# Minibinder design against an L,D-TPase catalytic domain

A tryptophan on one of the target's strands marks this site, with a short helix and several loops nearby. The target is an L,D-TPase catalytic domain-containing protein from the Microgenomates group, and the binder is a helical protein of 78 residues. All structures and binding effects here are computed, not measured.

Target sequence: MGRKHIYVNLKTQTLSAYYGDELFMETPISSGLWGKTPTGEFTIWIKLRSTTMSGGSGADYYNLPNVPYVMFFSNSKVPASRGFSMHGTYWHNNFGHPMSHGCINMKTTDVAKLYEWANPQTDGNTTHSSKTNPGTKITIYNGS

Starting binder sequence: EEEFEFYYAFAGIVSGMKSINEQFEFMMSFVENSSRDPELREDYKRRLRRAAGKDSLRALRKAFLQIMRELRRELAAQ

Co-folded model of the target and the binder:
């Protein structure tokens, strides 16, 4: 038995998810351009089955309706207000290469499985972490 | 510019939630996981609870938007 842990390697653009030593998933992802995805140790603080995601300013503005399986993560150095997440992607298929404004873009079929597997245990359309139901840990690193 | 992104993104997420209770719970979780100053964090939470107690979506959203502006200033000062 072990705990759930998600690893994201920004150099290889690969996500792997473990339960203890058992591999649940390994899949290519697309992180932020120009190093915009933060490194460190994070936890999921909220999961949303679907939501509109918007951001950027001026020429970089974007508005993406009905983004599926959104899992926002944070830590003490990178607070929730920074808006970093893992989520499904219906607008490109260029996984294995950086593409985003900092979020981790996943193939929708993969993130659907990860969403249901990850803590906090899914409860309806919006699921909050808490002291007694903490989110799955995520390590984001730039490694070989 | 990142401050505008953050502000608009989360206001949009909140507006997609159907009930006052759902919006209130999101706003409370957001503040809990964003503010680093315990005194400011508790002030933000008290203001959200007060606004939610009015049973007015307009009052709740207004309080949240003001808190997001204050939170942005708090984090920029660090």
């Amino acid at each position: 038995m072990g705990r759930k842990h998600i690893y994201v390697n920004l150099k290889t653009q690969t996500l792997s998810a473990y339960y203890g030593d058992e591999l649940f998933m390994e899949t290519p992802i697309s992180s932020g351009l120009w190093g915009k995805t933060p490194t460190g140790e994070f936890t999921i603080w909220i999961k949303l089955r679907s939501t509109t995601m918007s951001g950027g300013s001026g020429a970089d503005y974007y508005n993406l309706p009905n983004v599926p399986y959104v899992m926002f993560f944070s830590n003490s150095k990178v607070p929730a207000s920074r808006g970093f997440s893992m989520h499904g992607t219906y607008w490109h298929n260029n996984f294995g290469h950086p593409m985003s404004h900092g979020c981790i873009n996943m193939k929708t079929t993969d993130v659907a499985k990860l969403y249901e597997w990850a803590n906090p245990q899914t409860d309806g359309n919006t699921t909050h972490s808490s002291k007694t139901n903490p989110g799955t840990k995520i390590t984001i690193y730039n490694g070989s | 510019e990142e401050e505008f992104e953050f502000y608009y993104a989360f206001a949009g997420i909140v507006s997609g939630m159907k009930s006052i209770n759902e919006q209130f719970e999101f706003m409370m979780s957001f503040v809990e996981n964003s503010s680093r100053d315990p005194e400011l964090r508790e002030d933000y939470k008290r203001r959200l609870r007060r606004a939610a107690g009015k049973d007015s979506l307009r009052a709740l959203r207004k309080a949240f938007l003001q808190i997001m502006r204050e939170l942005r200033r708090e984090l920029a000062a660090q």

Binder helix 2 initially lies across target Trp45, while helix 1 reaches target Phe72 and Gly55–Gly56. Each trial makes substitutions in the current lead, the best binder so far.

Trial 1. E25R reverses the charge of a helix 2 glutamate that only grazes target His128. The substitution is predicted to stabilize the complex and is kept. Arg25 rests against that histidine, probably because its longer side chain reaches further over the ring.

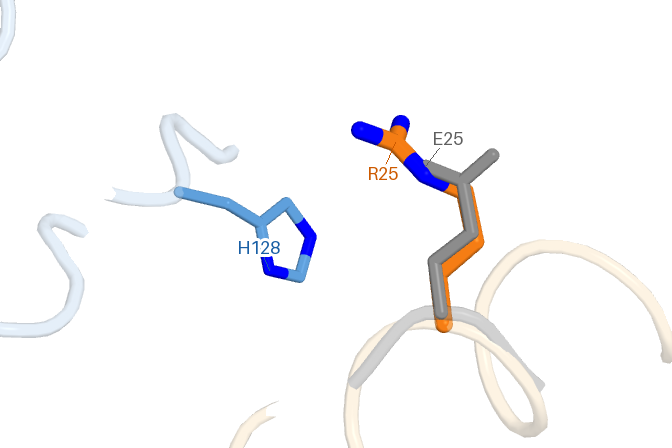
E25R beside target His128, with the old side chain gray, the new one orange and the target residue blue. Dashes in these pictures mark polar contacts in a single prediction; the discussion ignores those that don't recur across predictions.

Trial 2. F10W/N33S/S34A alters three contacts: Phe10 lies against target Ser81 and Gly83, Asn33 meets target Trp45 and shares a backbone hydrogen bond with Ala80, and Ser34 hydrogen-bonds to the target's Ser81 backbone. The set is predicted to destabilize the complex greatly and is dropped. No reliable binding mode emerges, so the cause is unclear.

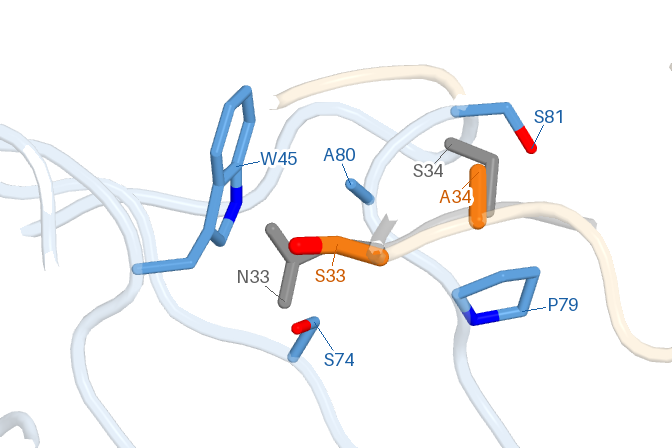
N33S and S34A, overlaid on the earlier pose, near target Trp45, Ala80 and Ser81.

Trial 3. N33H puts a ring in place of the asparagine touching target Trp45 and Ala80. Predicted stability is essentially unchanged, and the current lead stays. His33 keeps both contacts, plausibly because the hydrogen bond to Ala80 uses only backbone atoms.

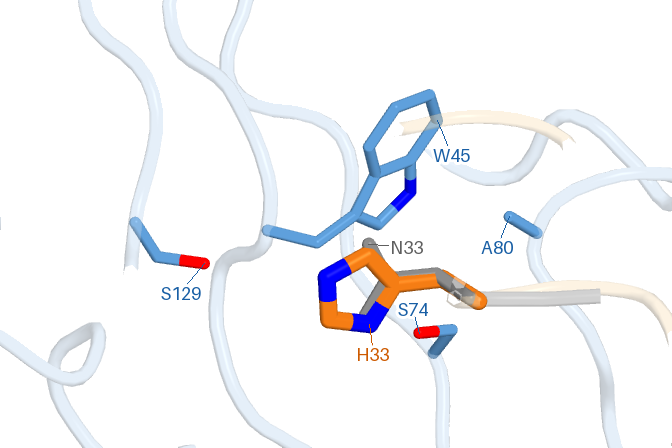
N33H beside target Trp45 and Ala80.

Trial 4. S34A removes the hydroxyl from the serine bonded to the backbone of target Ser81. This is predicted to destabilize the complex, so serine remains. Ala34 still touches Ser81, and binder Phe30 gains contact with target Ala80, but this packing apparently cannot replace the hydrogen bond.

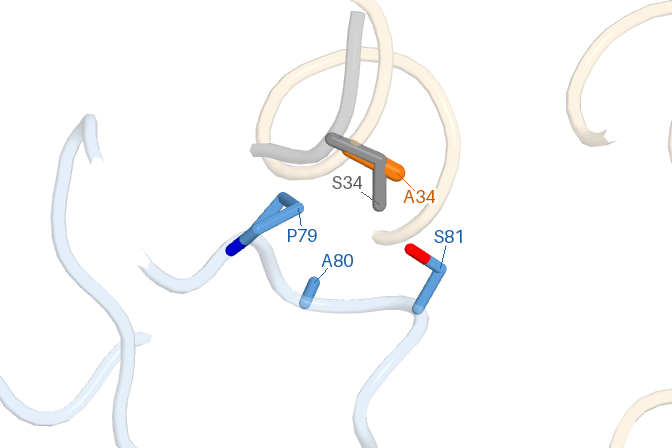
S34A beside target Pro79, Ala80 and Ser81.

Trial 5. A9F enlarges a helix 1 alanine that just brushes target Ser54. Predicted to stabilize the complex, it joins the current lead. Phe9 settles against target Met53 and Phe72, and binder Tyr8 gains contact with target Gly55. The new ring likely covers hydrophobic surface that a methyl group cannot reach.

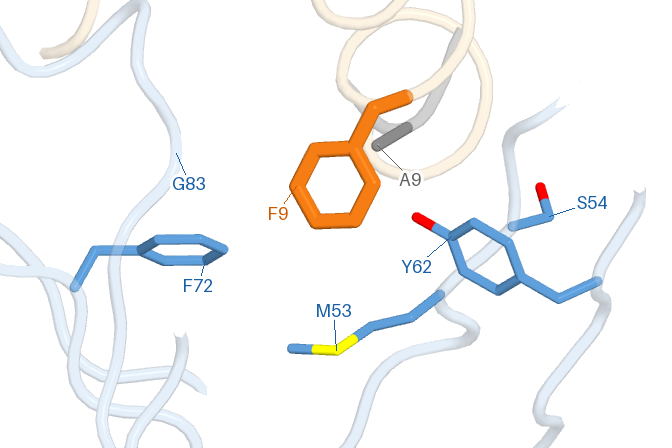
A9F among target Met53, Ser54 and Phe72.

Trial 6. E5G/Y8R/R36I replaces Glu5, which lies on target Gly56; Tyr8, on target Ser54, Gly55 and Tyr61; and Arg36, hydrogen-bonded to the target's Ser76 backbone. The combination is predicted to destabilize the complex and is discarded. None of the new residues holds a lasting contact, and binder Ser34 loses its hydrogen bond, although binder Phe30 picks up target Ala80. Any of these losses could contribute.

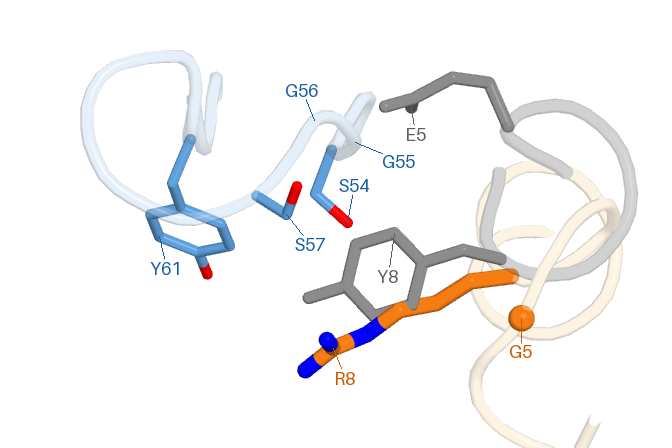
Y8R and E5G near target Ser54, Gly55, Gly56 and Tyr61.

Trial 7. Y8R/N33H/L57K changes the same tyrosine, the asparagine on target Trp45, and a helix 4 leucine outside the interface. Together they are predicted to stabilize the complex, and all three carry forward. Arg8 now hydrogen-bonds to the backbone of target Gly56, His33 preserves the asparagine's contacts, and Lys57 stays off the target. The new bond may help, but Y8R also belongs to the unfavorable set in trial 6 and is not tested alone.

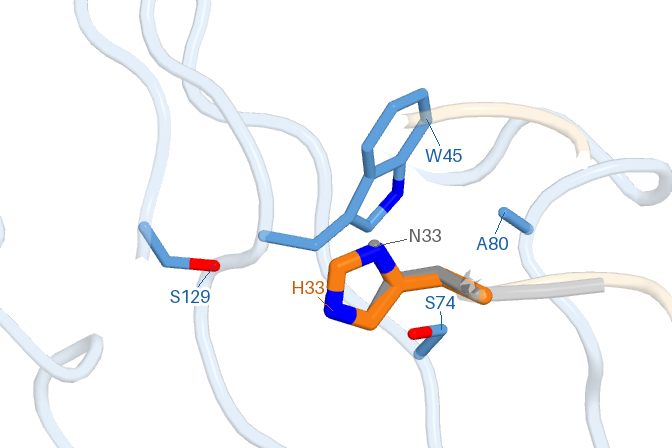
N33H near target Trp45, Ser74 and Ala80.

Trial 8. E39K reverses a helix 3 charge that has no persistent target contact. The complex is predicted to be about as stable as before, and the substitution is not kept. Lys39 finds no partner on the target either, which probably explains the indifference.

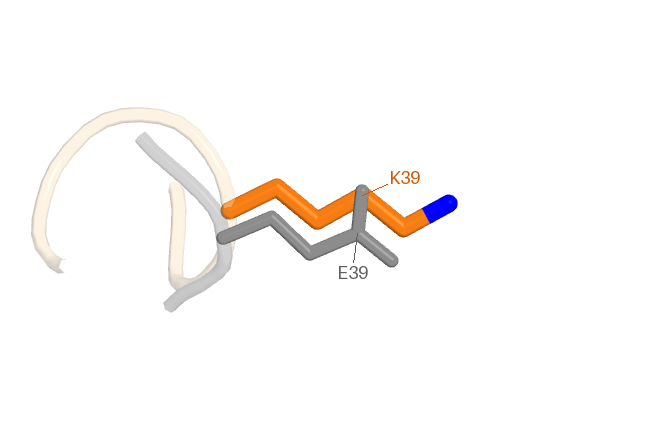
E39K, with no target residue near enough to draw.

Trial 9. F26R replaces the helix 2 ring that sits against target Trp45 and Ile46. It is predicted to destabilize the complex severely and is rejected. The binder can no longer be placed with confidence. A charged, flexible side chain is presumably a poor match for this nonpolar patch.

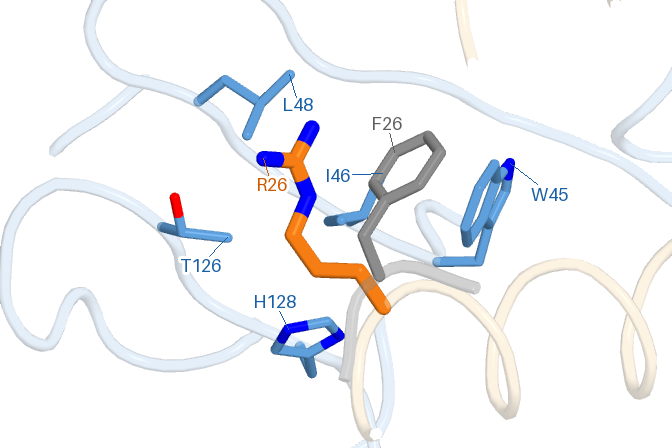
F26R with target Trp45, Ile46 and Leu48.

Trial 10. F6L/R25Y/F26L changes the residues resting on target Ser81, His128 and Trp45/Ile46, respectively. A large destabilization is predicted, and the current lead stands. There is no dependable model of this complex. Shrinking two aromatic rings may leave gaps, although the tyrosine could also be responsible.

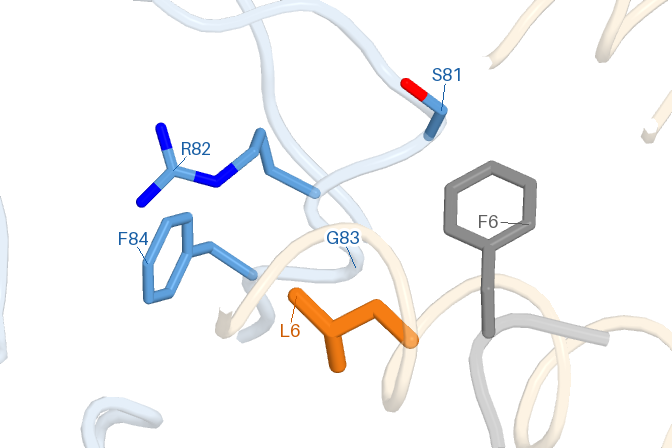
F6L, overlaid on the earlier pose, near target Ser81, Arg82 and Gly83.

Trial 11. E5G/F10Q/K62R alters Glu5 on target Gly56, Phe10 on target Ser81 and Gly83, and a helix 4 lysine outside the interface. The set is predicted to destabilize the complex and is left behind. Gly5 scarcely reaches Gly56, and neither Gln10 nor Arg62 engages the target, though binder Phe9 gains target Gly83. Losing a flat ring over that glycine is one plausible cost, and placing glycine in a binder helix is another.

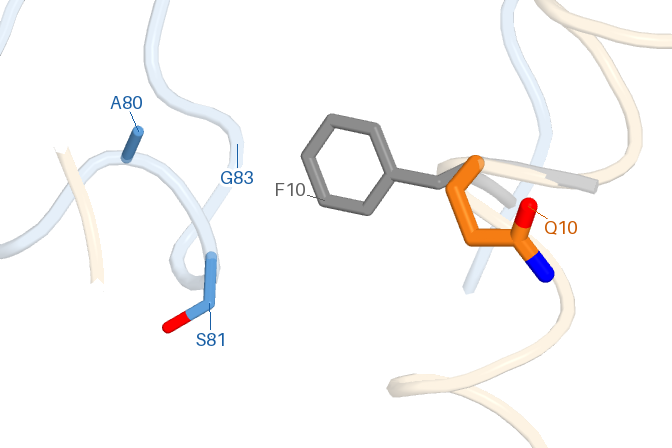
F10Q beside target Ala80, Ser81 and Gly83.

Trial 12. F9Y/F30D/L75M changes Phe9 on target Met53 and Phe72, Phe30 on target Trp45 and Ser81, and Leu75 on target Pro79. These substitutions are predicted to destabilize the complex sharply, and none is kept. The binder's placement becomes uncertain. Aspartate against a tryptophan is the likeliest chemical mismatch, but its effect is not isolated.

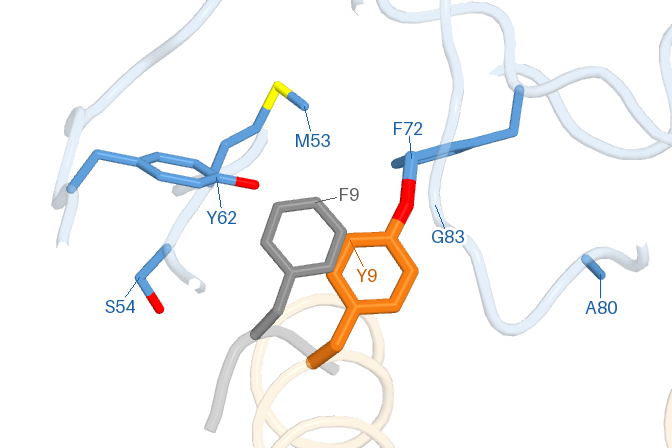
F9Y among target Met53, Tyr62 and Phe72.

Trial 13. E5Y/L71K/L75Y replaces Glu5 on target Gly56 and two helix 4 leucines, Leu71 skimming target Ser81 and Leu75 resting on target Pro79. The prediction is a much less stable complex, so the set is dropped. Tyr5 keeps the Gly56 contact and hydrogen-bonds to target Ser57, while Lys71 remains marginal. Tyr75 leaves Pro79 and only brushes target Ser81 and Arg82, and binder Ser34 trades its hydrogen bond for contact with target Ala80. The losses around the target's short helix may outweigh the added bond.

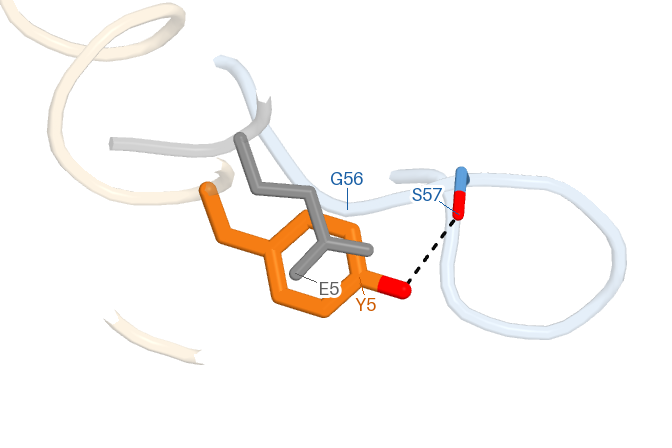
E5Y beside target Gly56 and Ser57.

Trial 14. F4R replaces a helix 1 phenylalanine with no regular target contact. It is predicted to leave stability much the same and is not adopted. Arg4 also stays clear of the target, which suggests why this swap is tolerated here but not at position 26.

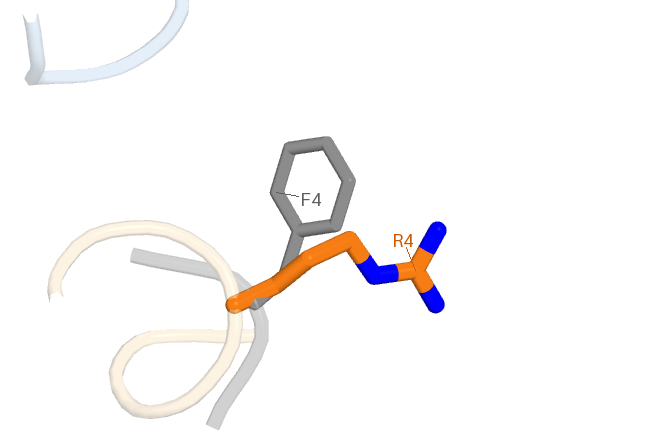
F4R, with no target residue close enough to show.

Trial 15. R36H changes the loop arginine that hydrogen-bonds to the backbones of target Ser76 and Lys77 and leans on the latter. The predicted effect is about neutral, and arginine stays. His36 retains the Ser76 bond and touches target Pro79, while binder Glu5 loses its packing against target Gly56. The proline contact may offset what is lost.

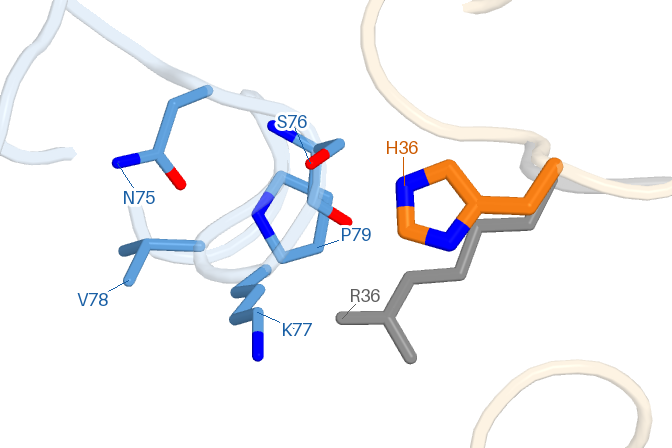
R36H near target Ser76, Lys77 and Pro79.

Trial 16. Y7V/A11M/I13V changes three helix 1 residues, of which only Ile13 contacts the target, at Phe72. The trio is predicted to stabilize the complex and enters the current lead. Val7 and Met11 make no sustained contact, Val13 lightly touches target Leu48, Thr51 and Thr52, and binder Glu5 no longer packs against target Gly56. These contacts do not explain the gain.

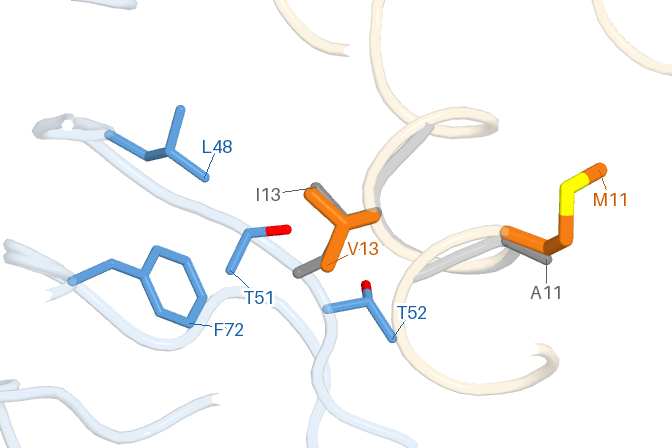
I13V and A11M, with target Leu48, Thr51, Thr52 and Phe72.

Trial 17. E5Q/R8A/F26Y alters both residues now hydrogen-bonded to the target's Gly56 backbone, plus the ring on target Trp45 and Ile46. It is predicted to destabilize the complex strongly and is set aside. Gln5 touches Gly56 without bonding, Ala8 only grazes target Ser54, and binder Phe10 loses contact with target Phe72. Tyr26 retains the ring's contacts, so the missing hydrogen bonds are a plausible cause, though its added hydroxyl may also carry a cost.

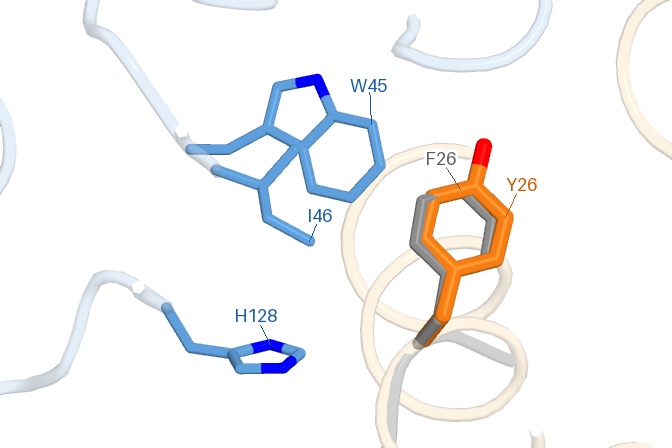
F26Y beside target Trp45, Ile46 and His128.

Trial 18. F26M/R36A/L71F replaces the same ring, the arginine bonded to target Ser76 and Lys77, and a leucine now out of contact. Predicted to destabilize the complex greatly, the set is not kept. No trustworthy pose results. Losing aromatic packing and loop hydrogen bonds together could account for this.

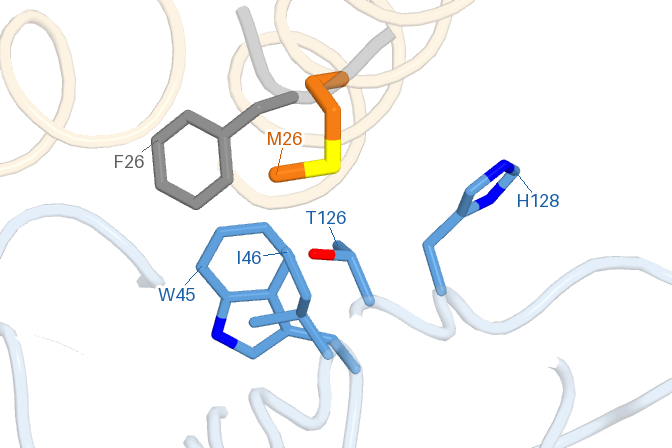
F26M with target Trp45, Ile46 and His128.

The best design overall comes from trial 16. It carries Y7V/Y8R/A9F/A11M/I13V/E25R/N33H/L57K, has a confidently modelled interface, and is predicted to form a far more stable complex than the starting binder.

Final binder sequence: EEEFEFVRFFMGVVSGMKSINEQFRFMMSFVEHSSRDPELREDYKRRLRRAAGKDSKRALRKAFLQIMRELRRELAAQ

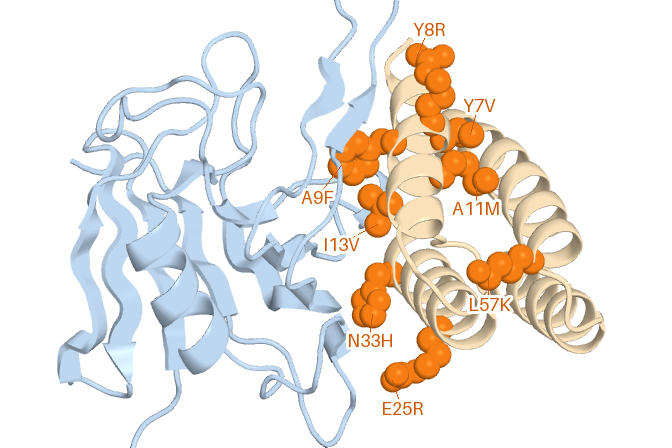
The whole final complex, with the target pale blue, the binder pale orange and side chains that differ from the start as orange spheres.

The predictions favor an aromatic core: binder Phe26 and Phe30 against target Trp45, Phe9 on target Met53 and Phe72, and Phe6 and Phe10 around target Ser81. Single substitutions support phenylalanine at positions 9 and 26, while the evidence for the others comes from combined changes.

Around that core, they favor arginine at position 25 to reach target His128, and polar side chains that bond to the target's backbone. Binder Ser34 with target Ser81 is the clearest case, and binder Glu5 and Arg8 with target Gly56 are less certain. Position 33 accepts asparagine or histidine, and position 36 arginine or histidine.

The predictions argue against arginine at position 26, against removing the Ser34 hydroxyl, and against combinations that replace the core phenylalanines with smaller or polar residues. Adding positive charge outside the interface at position 4 or 39 brings no expected gain in binding.